# A helical minibinder against a Rhodococcus STAS domain protein

The target, a STAS domain-containing protein from Rhodococcus: MACSGTEFGTTYKPRVTLAAVGSAPTRCASAEFTSERLGSGVMLVGVRGEIDLFSAPGFRDYVCTRISPEGQFILDMSKVDFIGIAGLSVLDTVHATNVRDGRTWAMICGRPVYRLLRAAGQESSYPCFASVDSALGAWHGRTA

The starting design, a 64-residue minibinder: SEFFRISARILERMLPEARGNKEEGRYVLRMFEDTLRARPGFSPEEREIFESLLAELEKSLRRN

The site has a hydrophobic middle and charged edges. On the target, F82 lies in a loop next to helical I85, and another helix presents L116, A119 and A120 along with basic R111 and R115. A loop on the other side carries acidic E50 and D52, followed by L53 and F54.

Binder helix 1 lays I10, R13 and M14 against the A119 region, while E17 pairs with target R115 and R118. Helix 2 runs from E24, near the target's arginines, through Y27 and M31 over F82, to R30 and D34 at the acidic loop.

All structures here are computed, and each outcome reflects a prediction about the interface rather than a measured affinity.

## The A119 backbone and the face of helix 2

Trial 1 combines R13D and Y27G, and predicted affinity falls far below that of the starting design. In the start, binder R13 rests against target A119 and hydrogen-bonds to its backbone, while Y27 touches F82 and R115 and hydrogen-bonds to the backbone of I83. The variant cannot be placed reliably on the target. Aspartate is short and cannot donate arginine's hydrogen bond, and glycine removes the ring while tending to loosen a helix. Either could be responsible.

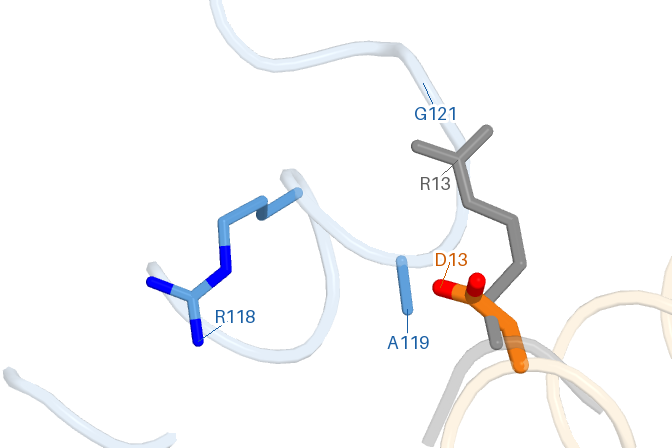
R13D, with the variant laid onto the earlier pose near target R118, A119 and G121; the old side chain is gray, the new one orange and the target's residues blue. Each close-up shows one of several predicted models, with close polar atoms joined by dashes; the text goes by what most predictions agree on, which may be fewer bonds.

Trial 2 makes D34N, which scores below the start. Binder D34 sits close to target D52, so removing its charge looks attractive. But it also touches D52 and L53 and hydrogen-bonds to the L53 backbone, and asparagine keeps only the L53 packing. Elsewhere, binder M31 moves from F82 toward G84 and I85, and R9 finds the A120 backbone, while the E24–R111 salt bridge and Y27's hydrogen bond disappear. The aspartate probably helps seat helix 2, which may outweigh the repulsion.

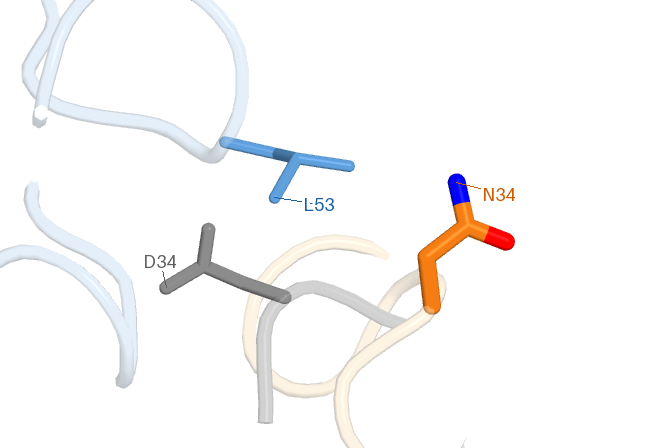
D34N beside target L53, with the old binder laid onto the new pose.

With Y27L and D34N together, trial 3 is expected to be a much weaker binder than the start. Binder L27 still reaches F82, but not R115 or the I83 backbone, and N34 again touches only L53. New contacts from binder F32 and T35 to I85, and from A38 to L53, accompany the loss of I10–I85 packing and the E24–R111 pair. Since D34N alone costs less, leucine seems to add to the damage, perhaps because it is too short to span F82 and R115.

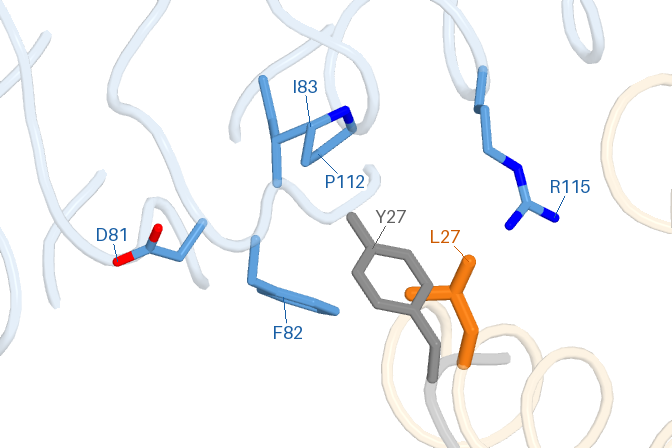
Y27L among target F82, I83, P112 and R115.

Trial 4 pairs Y27M with R30M and leaves predicted affinity about where it was, so the start remains the running best. Binder M27 gives up the I83 hydrogen bond but touches both F82 and R115. M30 loses arginine's salt bridges to E50 and D52 but stays against F82, and binder S7 and L11 gain contact with I85. Long, flexible side chains apparently preserve enough packing to do without those polar bonds, though one edit could be masking the other.

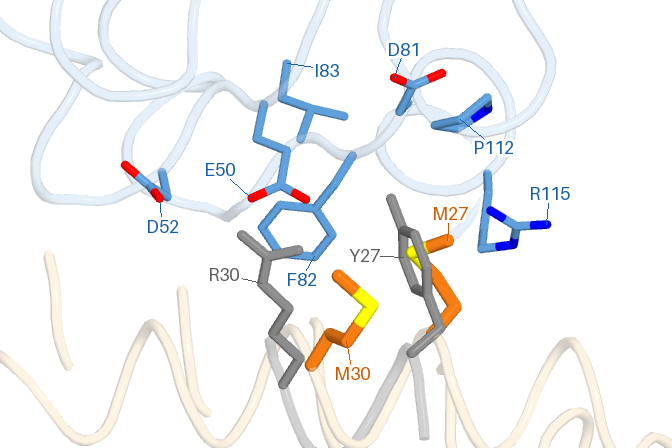
Y27M and R30M with target E50, D52, F82, I83 and R115.

In trial 5, V28I and M31V raise predicted affinity, and both are carried into the new running best. Binder V28 only grazes R115, and I28 has no consistent target contact. At position 31, methionine touches F82, whereas valine touches both F82 and I85; binder L11 also comes against I85. A compact, branched side chain may let the hydrophobic middle close more snugly. Isoleucine could contribute from within the binder, however, and neither edit is tested alone.

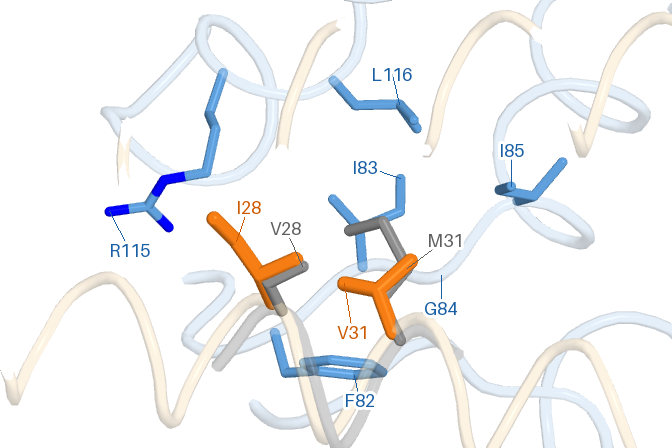
M31V and V28I near target F82, I85, R115 and L116.

Trial 6 tries R37V, and predicted affinity decreases. Binder R37 lies against target F54, while the shorter valine meets L53 instead. The binder gains an E17–R115 salt bridge and contacts from V31 and F32 to I85, but loses L11–I85 packing, E24's packing against R115 and Y27's hydrogen bond. Arginine's reach to F54 may help hold the whole helix in place.

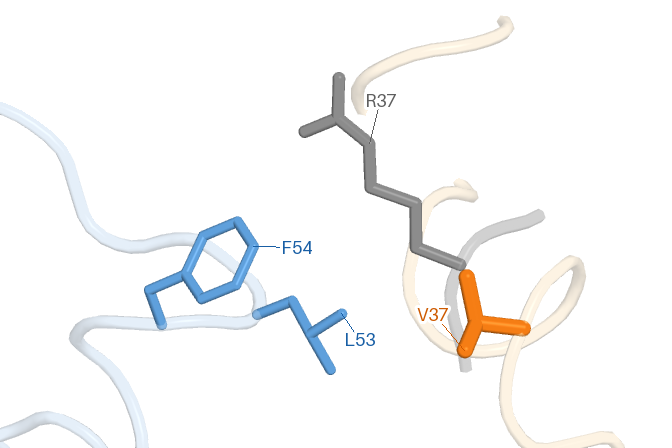
R37V beside target L53 and F54.

## Around R115 and A119

Trial 7, M14Y with R30K, scores far below the running best. Before the edits, binder M14 fits against target R115, L116 and A119, and R30 bridges to E50 and D52 while leaning on F82. Afterwards there is no dependable model of the complex. One edit adds a bulky ring and the other shortens a basic side chain, and this trial alone cannot separate their effects.

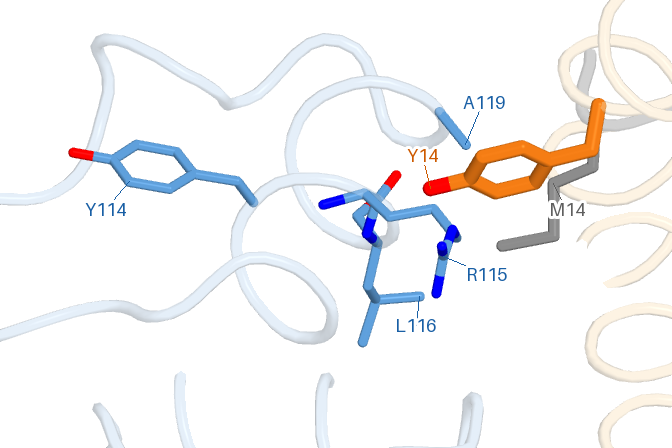
M14Y near target Y114, R115, L116 and A119, with the variant laid onto the earlier pose.

For trial 8, M14Y is paired with E17L, and predicted affinity is much lower. Again the binding mode is uncertain. Binder E17 has no stable target contact in the running best, so leucine removes no obvious interaction there. Suspicion falls on the tyrosine shared with the previous trial.

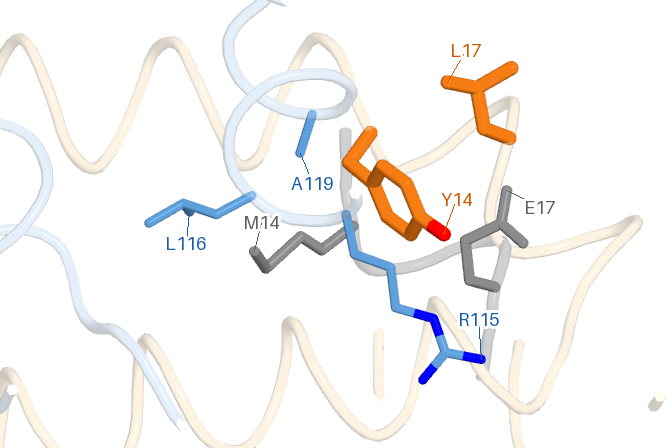
M14Y and E17L near target R115, L116 and A119.

Trial 9 makes M14Y alone, and this too is expected to be a far weaker binder, with no reliable placement on the target. Tyrosine is therefore enough to account for the previous two results, which say little about R30K or E17L. Methionine can bend to follow the surface of R115, L116 and A119, where a rigid ring with a polar tip probably fits poorly.

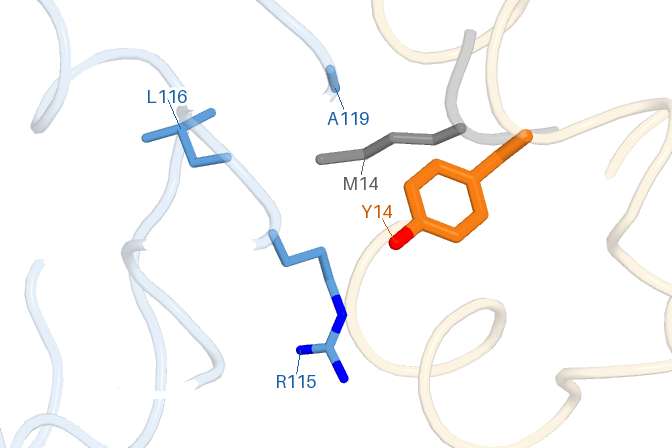
M14Y alone near target R115, L116 and A119, with the variant laid onto the earlier pose.

E24P, in trial 10, sharply lowers predicted affinity. Binder E24 lies along target R115 and forms a salt bridge with it, whereas the proline variant has no well-defined bound position. Proline removes the complementary charge and also lacks the backbone NH used in helical hydrogen bonding. Lost pairing, a distorted helix 2, or both could explain the result.

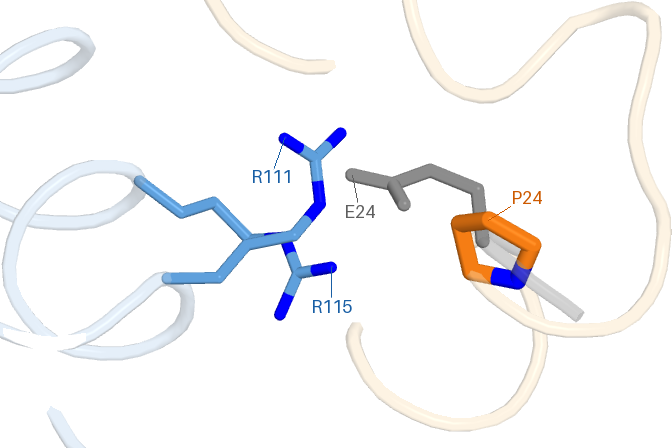
E24P near target R111 and R115, with the variant laid onto the earlier pose.

Trial 11 introduces M14D and scores far below the running best. Methionine's contacts with R115, L116 and A119 give way to an uncertain complex. Although target R115 is nearby, aspartate would put a short, charged group against a largely nonpolar surface. Taken with tyrosine, this suggests that position 14 needs both hydrophobicity and a suitable shape.

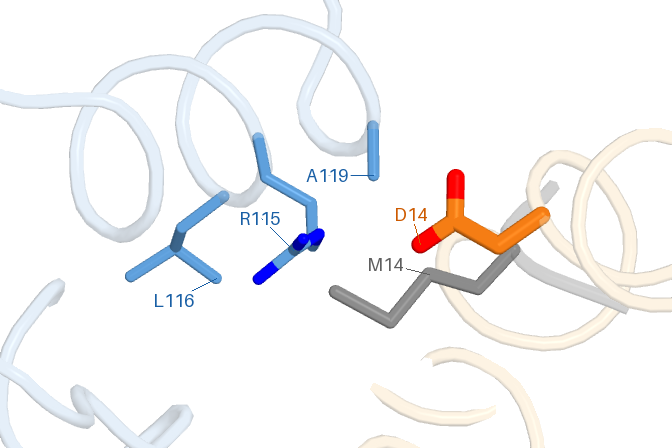
M14D near target R115, L116 and A119, with the variant laid onto the earlier pose.

## The acidic loop and the I85 patch

With R30S in trial 12, predicted affinity drops steeply, and the binder cannot be positioned with confidence. Serine is too short to replace either R30's salt bridges to target E50 and D52 or its packing against F82. Uncharged methionine was tolerated here alongside Y27M, so the loss of length and F82 coverage may matter more than charge alone.

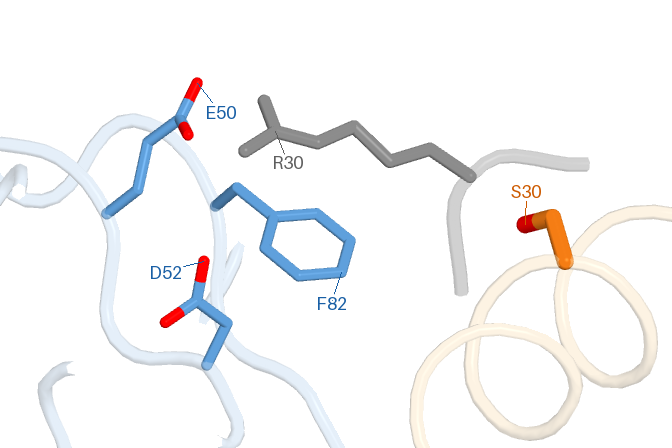
R30S near target E50, D52 and F82.

Trial 13 swaps one isomer for another, L11I, and is expected to be a weaker binder than the running best. Both side chains touch target I85, and the contact that disappears is elsewhere, between binder D34 and F82. Isoleucine's branching next to the backbone might shift the helices, but the contacts offer no clear explanation.

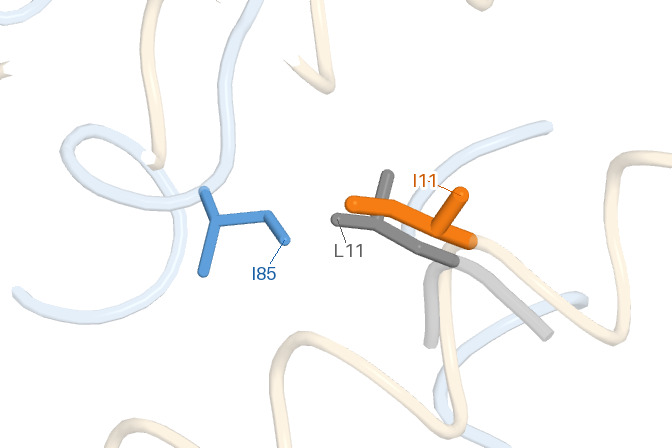
L11I beside target I85.

Trial 14 combines S7F with L11I, and predicted affinity is far lower. Binder S7 only brushes I85. Phenylalanine makes fuller contact with it, but I11 no longer does so consistently, and R13's hydrogen bond to A119 and D34's packing against L53 are lost. The fall is larger than with L11I alone, suggesting that the ring wedges the binder away from its other contacts.

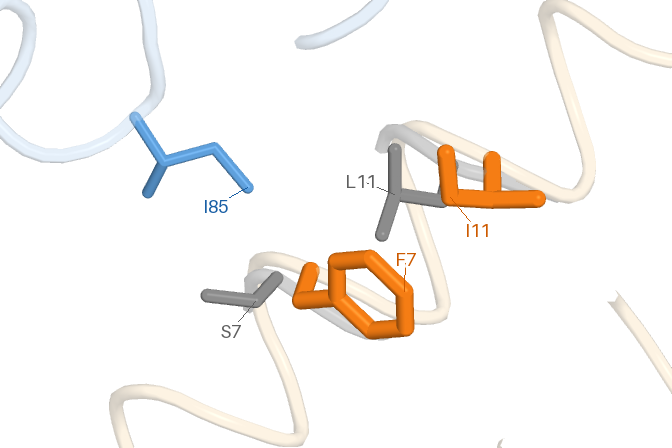
S7F and L11I beside target I85.

Trial 15 makes R30K alone; predicted affinity increases, and the variant becomes the running best. Binder K30 keeps the salt bridge to E50 and the packing against F82, but gives up the bridge to D52. Lysine thus preserves length and charge, and its smaller tip may sit more easily by the loop. In this design binder R37 pairs with D52, which may compensate. The same edit appeared in trial 7, where M14Y evidently hid any benefit.

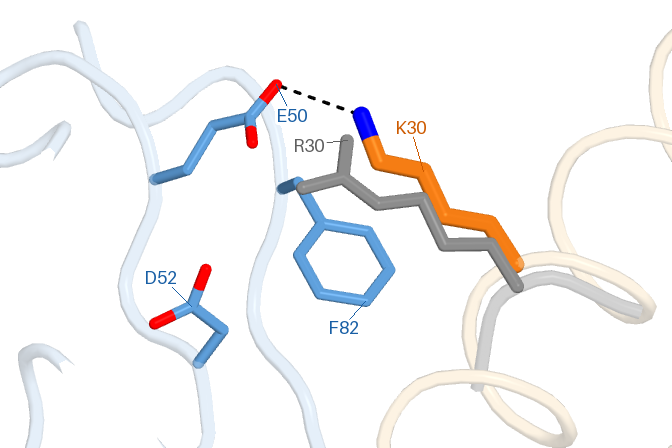
R30K near target E50, D52 and F82.

In trial 16, S7N scores far below the running best. By now binder S7 sits directly against target I85, and with asparagine there the complex has no trustworthy arrangement. A larger polar amide is probably hard to accommodate against that hydrophobic side chain. Together with the phenylalanine variant, this points to limited room at position 7.

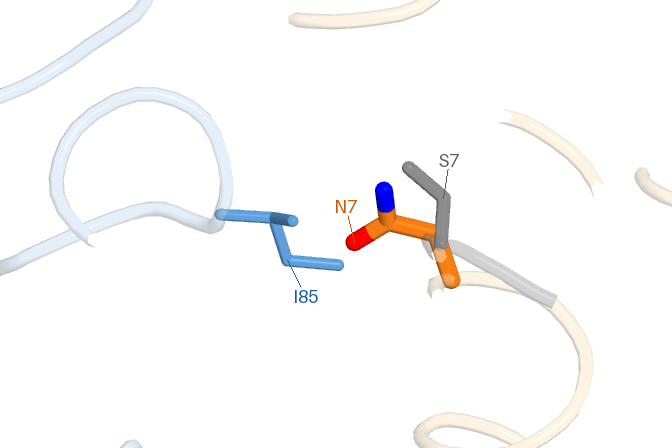
S7N beside target I85, with the variant laid onto the earlier pose.

## The assembled interface

The best design overall comes from trial 15 and carries V28I, R30K and M31V. It scores far above the start, and its interface is predicted with confidence.

Its sequence: SEFFRISARILERMLPEARGNKEEGRYILKVFEDTLRARPGFSPEEREIFESLLAELEKSLRRN

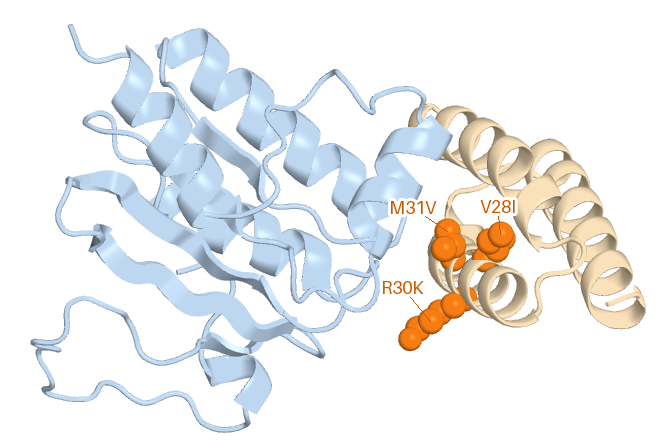
The final complex, with the target pale blue, the binder pale orange and the side chains that differ from the start as orange spheres.

## What the target wants

The predictions favor close hydrophobic packing around target I85 and F82. Binder F3, S7, I10, L11 and V31 surround I85, with small serine preferred at 7 and leucine over isoleucine at 11. Valine at 31, tested together with I28, reaches both target residues. Position 27 suits a side chain that spans F82 and R115, as tyrosine does and methionine can. Over L116 and A119, the models favor flexible, nonpolar M14, flanked by I10 and by R13 with its hydrogen bond to the target backbone.

At the edges, they favor acidic E24 facing target R111 and R115, and a long side chain at 30, best of all lysine, covering F82 and reaching E50. D34 is worth keeping for its hydrogen bond to L53 despite the nearby like charge, as is R37 for its reach to F54 and D52.

The computed results argue against larger residues at 7, tyrosine or aspartate at 14, proline at 24 and shortened side chains at 27, 30 or 37. A new local contact is no guarantee of higher predicted affinity when the binder gives up others to make it.